# Reading the interface of a minibinder, mutation by mutation

The target is a bacterial DUF3597 domain-containing protein.

Target sequence: MLNDLAAKNPQQLNWRTSIVDLLKLLDLDSSLHARQGLADELHYTGDKNDSASMNIWLHKQVIKKLEENGGKVPADLKD

Starting minibinder sequence: SRRRRLRRLIRRVRRRLRRHSGTAYKYFEEIARRAERGEEDDDDIDKIFLFLYALFTDLIPSDVRDDLAALIRVLAQ

This is the structural model for those sequences.
């Protein structure tokens, strides 16, 4: 899925290693404010002013969620 | 038609998303807005919705989740 989007994008975005590049690939708000809000919603307990640590944690959560869900459509239902 | 059904689902999802606040809901609303305006290829947009759905599964309220799943199903056809 994300590899297909990256192949269509002429920019070389490192979505595998960068939460900012991942959000840019999807053309979503990648600002510090947006990332801080996302971190809050995902229950980040670290220092949001340490943006490098926050970004690494966010990226790890995104990759974890993608691995858990496999990128499949929940066709039947949600329980 | 598929396009008419799609537009109806998108409008309902957007209406329900506006009742919530947060970065996750803003992302879903932005993608829904793009889908409604026809700014992106349907094939690309369904992948973005799948990504967001997978990422924010625990954050999506039940009143939006069913509509979003139906929308993704139509887009993937």
């Amino acid at each position: 899925m994300l590899n297909d989007l990256a192949a269509k994008n002429p920019q070389q975005l490192n979505w595998r290693t960068s939460i900012v590049d991942l959000l840019k690939l999807l053309d979503l708000d990648s600002s510090l404010h947006a990332r801080q809000g996302l971190a809050d919603e995902l229950h980040y307990t670290g220092d949001k002013n340490d943006s490098a640590s926050m970004n690494i944690w966010l990226h790890k959560q995104v990759i974890k969620k993608l691995e858990e869900n496999g990128g499949k459509v929940p066709a039947d239902l949600k329980d | 038609s598929r396009r008419r059904r799609l537009r109806r689902l998108i409008r309902r999802v957007r209406r329900r998303l506006r009742r919530h606040s947060g970065t996750a809901y803003k992302y879903f609303e932005e993608i829904a807005r793009r889908a409604e305006r026809g700014e992106e290829d349907d094939d690309d947009i369904d992948k973005i919705f799948l990504f967001l759905y997978a990422l924010f599964t625990d954050l999506i309220p039940s009143d939006v989740r069913d509509d979003l799943a139906a929308l993704i199903r139509v887009l993937a056809q």

All structures and binding effects described here are computed predictions, not laboratory measurements.

## The contact faces of helices 2 and 3

What does Thr23Ile/Ala54Lys do to the starting binder? The pair is predicted to boost binding and becomes the best design so far. In binder helix 2, Ile23 keeps threonine's contacts with target Ala34 and Leu38 and its backbone hydrogen bond to Glu41, and adds Gly37. In helix 3, Ala54 only grazes target Lys65 and Asn69, whereas the longer lysine rests against Pro74. The binder also shifts, bringing its Tyr53 and Ile72 onto target Leu77 and letting Tyr53 hydrogen-bond to Asp76. Neither mutation can be credited alone.

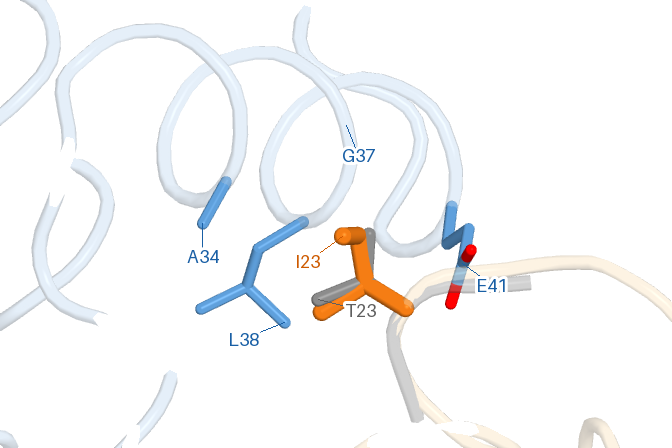
Thr23Ile beside target Ala34, Gly37, Leu38 and Glu41, with the old side chain in gray, the new one in orange and target residues in blue. The close-ups each come from a single predicted structure, whose polar contacts are dashed; the text follows the consensus of the predictions, so the two can differ.

How does Leu50Val/Leu52Pro in helix 3 fare? It is predicted to impair binding and is set aside. Val50 settles against target Val73, which leucine only brushes, while Pro52 loses a faint contact with target Leu28. The hydrogen bond from binder Tyr53 to target Asp76 also disappears. Proline lacks the backbone hydrogen that a helix relies on, making it the likelier culprit, although the two mutations are not separated.

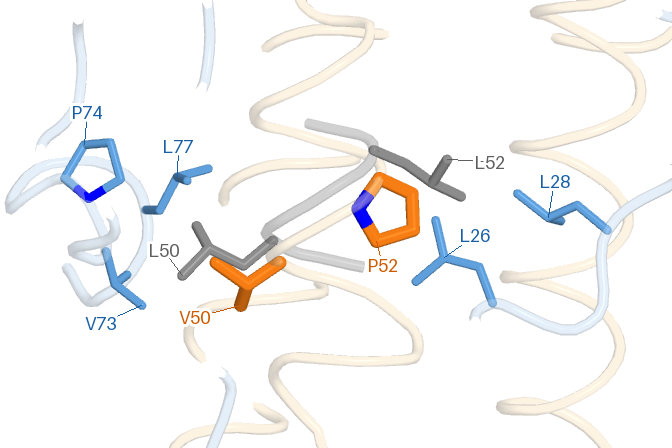
Leu50Val/Leu52Pro with target Leu26, Leu28, Val73, Pro74 and Leu77.

What follows from Ile31Val in helix 2? This design is predicted to bind more tightly, and Val31 is carried forward. The shorter side chain draws back from target Leu28, while binder Ile23 gains contact with target Glu41. Trimming one position may let the helix sit better elsewhere, though the local contact does not explain the gain.

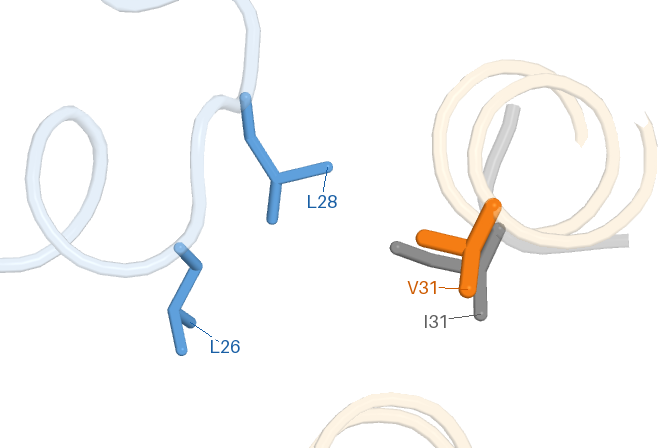
Ile31Val near target Leu26 and Leu28.

How does helix 3 respond to Lys54Leu? Predicted binding diminishes, so lysine stays. Both residues touch target Leu66 and hydrogen-bond through their backbone to Asn69, but leucine lies against Pro74 in place of Val73. Contacts from binder Ile23 to target Glu41 and from binder Leu55 to target Lys65 are lost. Leucine's branched end may fit this patch less well than lysine's flexible chain.

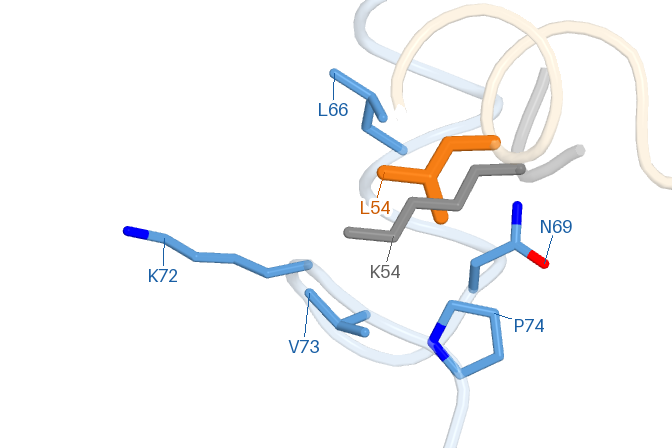
Lys54Leu among target Leu66, Asn69, Lys72, Val73 and Pro74.

What about Ala24Met in helix 2? Predicted binding is essentially unchanged, and alanine is retained. Either residue meets target Glu41 through a backbone hydrogen bond. The longer methionine side chain finds no partner of its own, which may be why it adds nothing.

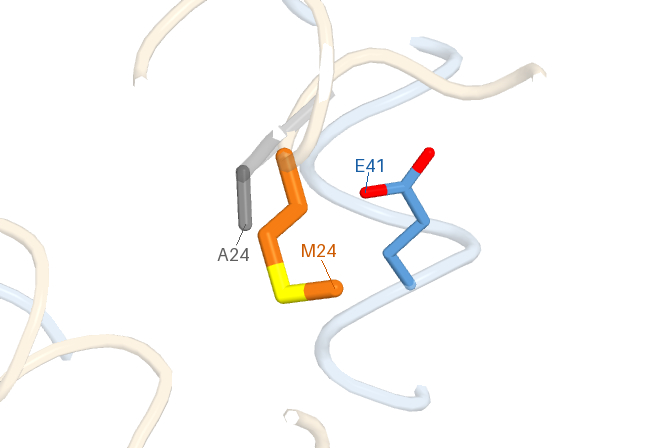
Ala24Met next to target Glu41.

## Helices 3 and 4 against the target's C-terminal region

What happens with Thr57Tyr in helix 3? It is predicted to improve binding and joins the best design so far. Threonine contacts target Asn69, and tyrosine reaches Lys72 as well. An aromatic ring offers a broad surface for the carbon chain of a lysine, a plausible source of the gain. The design comes out ahead even though binder Ile23 and Ala24 lose their backbone hydrogen bonds to target Glu41.

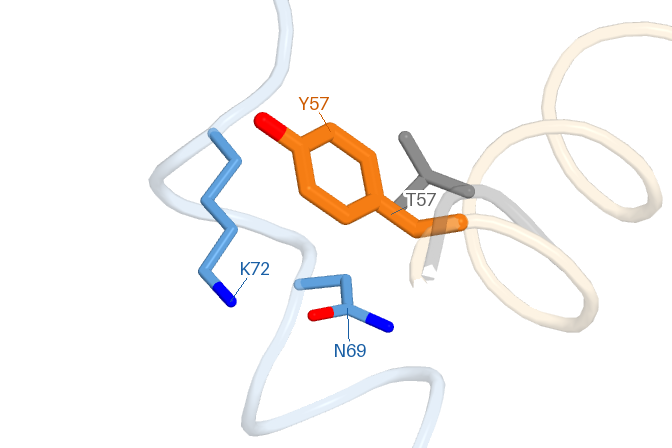
Thr57Tyr with target Asn69 and Lys72.

Where does Lys54Thr leave the design? It scores about level with the best design so far, which keeps Lys54. Threonine gives up target Gly70 but preserves the contacts with Leu66, Asn69 and Val73, along with the backbone hydrogen bond to Asn69. This suggests that the position needs neither a positive charge nor a long side chain.

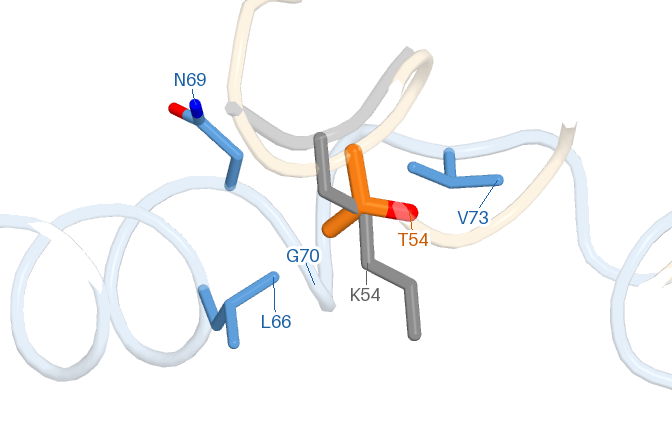
Lys54Thr beside target Leu66, Asn69, Gly70 and Val73.

What is the effect of Ile72Leu in binder helix 4? The design is predicted to bind more weakly and is dropped. Both isomers lie against target Leu77, so the local contacts offer no clear explanation. Elsewhere, binder Lys47 comes close to target Lys8, and repulsion between these positive charges might contribute.

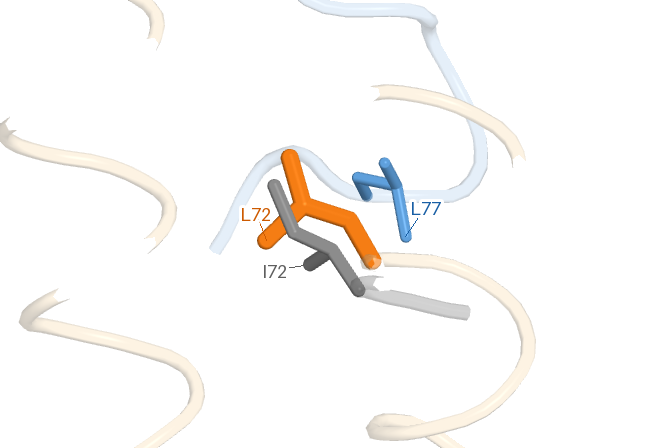
Ile72Leu next to target Leu77.

How does Tyr57Phe compare? It makes no appreciable difference to predicted binding, and tyrosine remains. Phenylalanine meets the same target residues, Asn69 and Lys72, without a hydroxyl group. The advantage over threonine therefore seems to come from the ring.

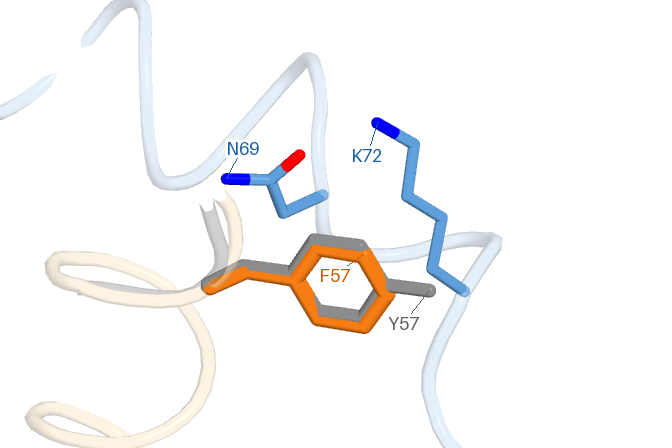
Tyr57Phe alongside target Asn69 and Lys72.

What comes of reversing a charge in helix 3 with Asp46Arg? The mutation is predicted to boost binding and is kept. Aspartate has no lasting contact with the target, whereas arginine just reaches target Leu77 and Asp79. A positive charge probably suits this acidic end of the target better, although the direct contact is faint. The backbone hydrogen bonds from binder Ile23 and Ala24 to target Glu41 also return, and binder Arg34 gains a hydrogen bond to the backbone of target Asp27.

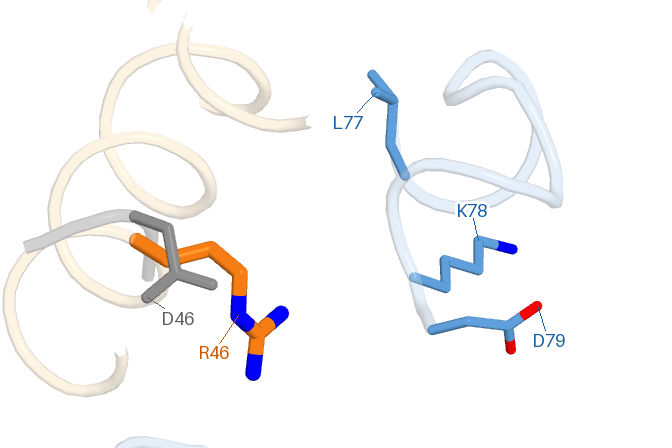
Asp46Arg near target Leu77, Lys78 and Asp79.

## The flanks at target Glu41 and Leu77

What does Ile23His change in helix 2? Predicted binding holds steady, and Ile23 stays. Histidine still covers target Ala34, Gly37 and Leu38 and keeps the backbone hydrogen bond to Glu41. It loses isoleucine's packing against Glu41 but forms a hydrogen bond to the backbone of Ala34, so the changes may roughly cancel.

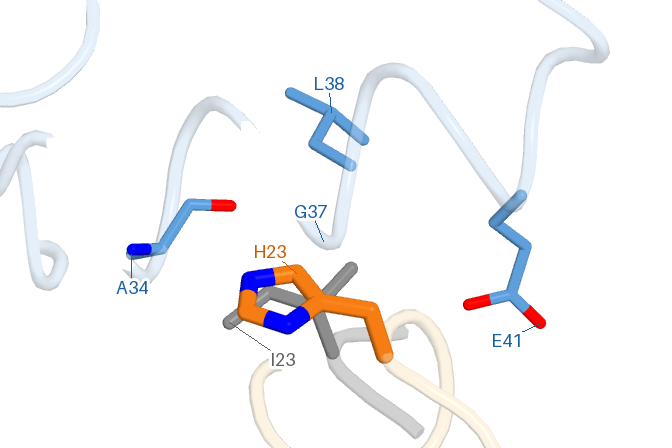
Ile23His with target Ala34, Gly37, Leu38 and Glu41.

How does helix 4 take Ile72Ser? The design scores about the same as the best so far, and the mutation is not adopted. Serine, like isoleucine, touches target Leu77. Because this small polar residue is tolerated where leucine is not, hydrophobicity alone cannot explain the position's preferences.

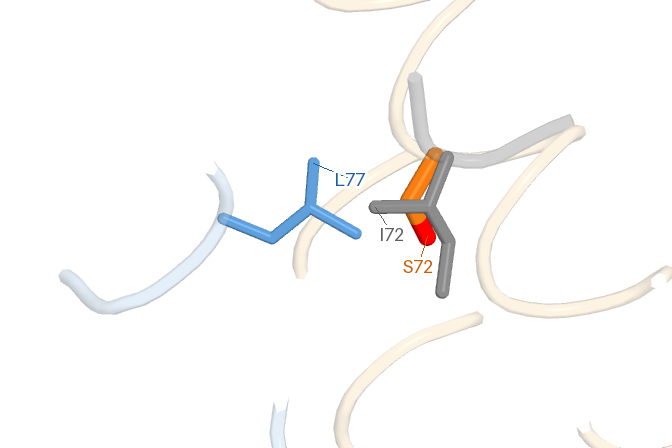
Ile72Ser beside target Leu77.

And Ile72Glu, at the same position? This design is predicted to bind far more weakly, so isoleucine is retained. Glutamate loses target Leu77 and finds no stable partner. The salt bridges from binder Arg73 to target Asp76 and from binder Asp58 to target Lys72 break too. A likely reason is that a negative charge is unwelcome near target Asp76 and Asp79, a problem that neutral serine avoids.

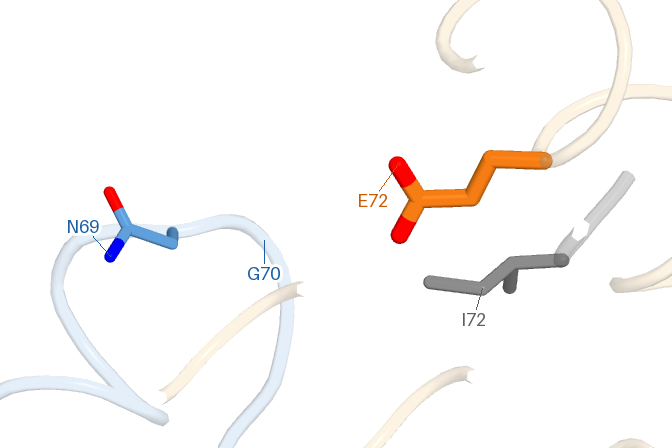
Ile72Glu with target Asn69 and Gly70, the previous binder superimposed on the new pose.

What does Ala24Asn bring to helix 2? It is predicted to diminish binding, and alanine stays. Asparagine loses the backbone hydrogen bond to target Glu41 and only skims that residue, while neighboring binder Ile23 comes away from target Ala34, Gly37 and Leu38. Size is an unlikely cause, since methionine is tolerated. Asparagine favors helices less than alanine or methionine does, and may unsettle this stretch.

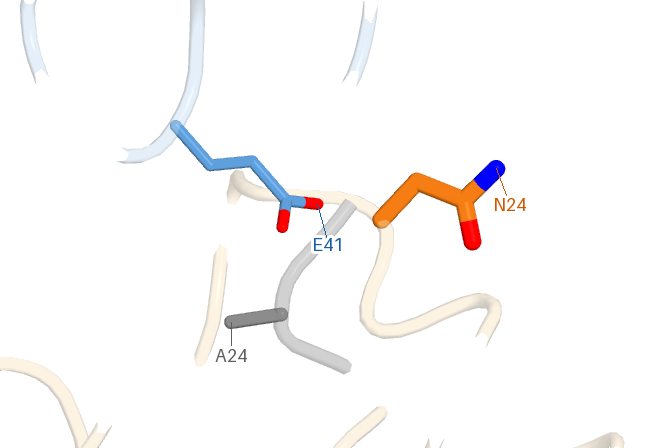
Ala24Asn near target Glu41, the previous binder superimposed on the new pose.

How does Ile23Tyr/Asp44Leu, spanning helices 2 and 3, turn out? It scores below the best design so far, and neither mutation is kept. Tyr23 gains a hydrogen bond to target His33 but no longer packs against Leu38 or Glu41. Leu44 still touches target Leu5 but cannot replace aspartate's salt bridge to Lys8, and binder Asp41 loses its bridge to that lysine as well. Either site, or both, could be responsible.

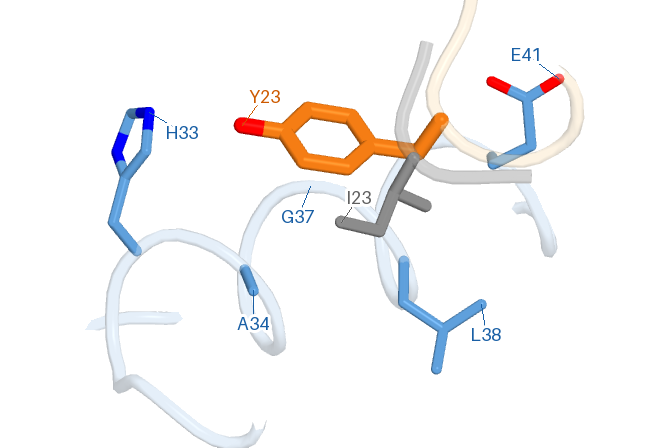
Ile23Tyr among target His33, Ala34, Gly37, Leu38 and Glu41.

What happens when Ile23Lys puts a charge in helix 2? Predicted binding is much the same, so the binder keeps isoleucine. Lysine reproduces the contacts with target Ala34, Gly37, Leu38 and Glu41, including the backbone hydrogen bond. Its carbon chain apparently stands in for isoleucine, and its charge forms no salt bridge.

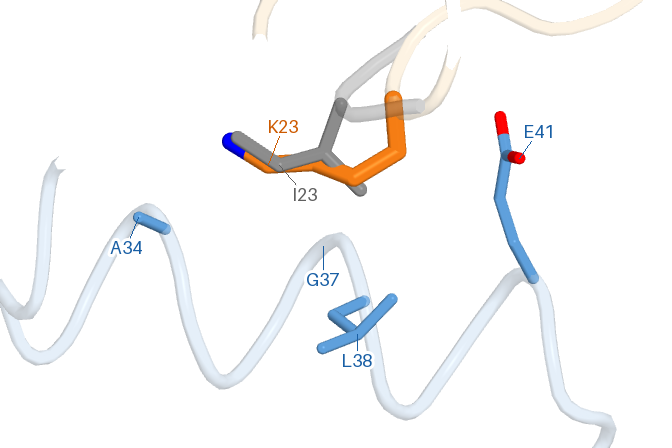
Ile23Lys alongside target Ala34, Gly37, Leu38 and Glu41.

## The patches around target Asn69 and Leu38

What does Lys54Leu do now that binder Tyr57 and Arg46 are present? It is again predicted to impair binding and is left out. Leucine keeps target Leu66 and Val73 and the backbone hydrogen bond to Asn69, while trading packing against Gly70 for Asn69. Threonine makes these same contacts with no predicted penalty, so they do not explain the loss. Leucine's particular shape may be the difficulty.

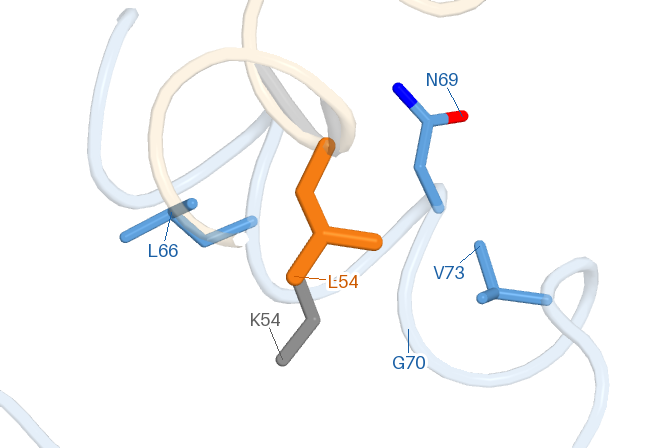
Lys54Leu with target Leu66, Asn69, Gly70 and Val73.

How does Tyr57Glu affect helix 3? It is predicted to diminish binding sharply, and tyrosine stays. The ring's contacts with target Asn69 and Lys72 vanish, and the new carboxylate sits near the negatively charged target Glu68. Binder Lys54 also loses its backbone hydrogen bond to target Asn69. Lost packing and charge repulsion probably act together.

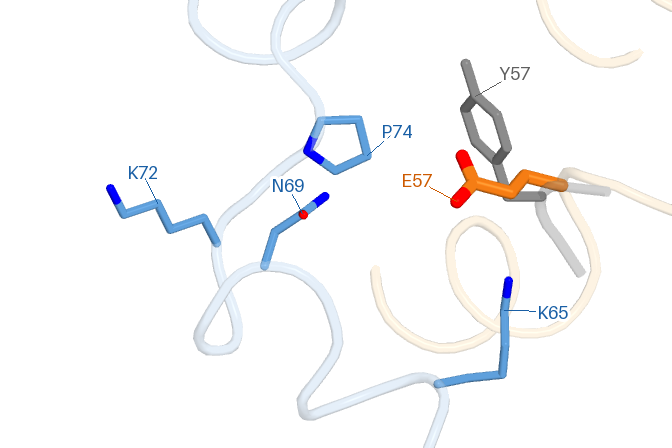
Tyr57Glu near target Lys65, Asn69, Lys72 and Pro74.

What results from Ile23Met in helix 2? The design scores on a par with the best so far, which is left unchanged. Methionine rests on target Ala34, Gly37 and Leu38 and keeps the backbone hydrogen bond to Glu41, though it no longer packs against that residue. As with histidine and lysine, covering this patch seems to matter more than which side chain does it.

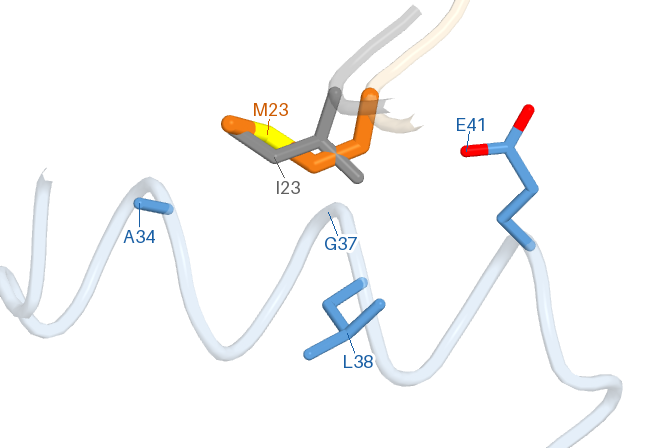
Ile23Met beside target Ala34, Gly37, Leu38 and Glu41.

## The whole interface

The best design overall carries Thr23Ile/Ile31Val/Asp46Arg/Ala54Lys/Thr57Tyr. It is predicted to bind far more tightly than the starting binder, and its interface is modelled with confidence.

Its sequence: SRRRRLRRLIRRVRRRLRRHSGIAYKYFEEVARRAERGEEDDDDIRKIFLFLYKLFYDLIPSDVRDDLAALIRVLAQ

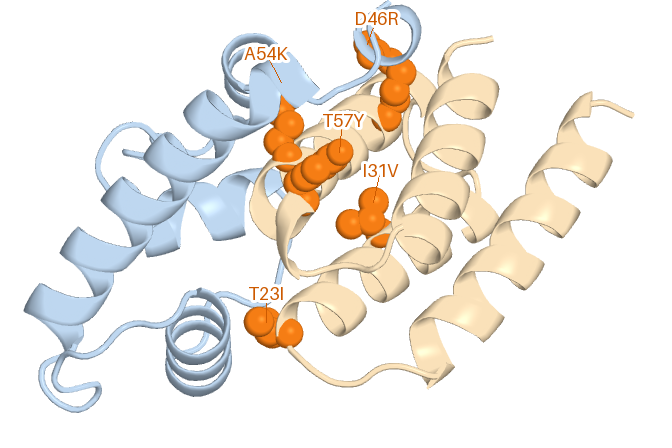
The whole final complex, with the target in pale blue, the binder in pale orange and side chains that differ from the start as orange spheres.

The predictions favor a binder whose helix 3 lays hydrophobic side chains across the target. Binder Phe51 meets target Met1, Leu22, Leu26, Val62 and Leu66, supported by binder Ile48, Leu50, Leu55 and Phe56, while Tyr27 in helix 2 covers target Leu23 and Leu28. Around them, binder Asp41 and Asp44 pair with target Lys8, binder Asp58 with target Lys65 and Lys72, and binder Arg73 with target Asp76. These roles are read from the modelled structure, as none of these positions is mutated alone.

Among the varied binder positions, the predictions favor an aromatic ring at 57, arginine over aspartate at 46, and valine over isoleucine at 31. Position 54 accepts lysine or threonine, 24 alanine or methionine, and 72 isoleucine or serine. Position 23 accommodates isoleucine, histidine, lysine or methionine, all of which cover target Ala34, Gly37 and Leu38.

They weigh most heavily against glutamate at binder positions 57 and 72, which face acidic parts of the target. They also disfavor leucine at 54 or 72 and asparagine at 24. Proline within helix 3, tyrosine at 23 and removal of the Asp44 salt bridge deserve caution too, although the evidence for these comes only from paired mutations.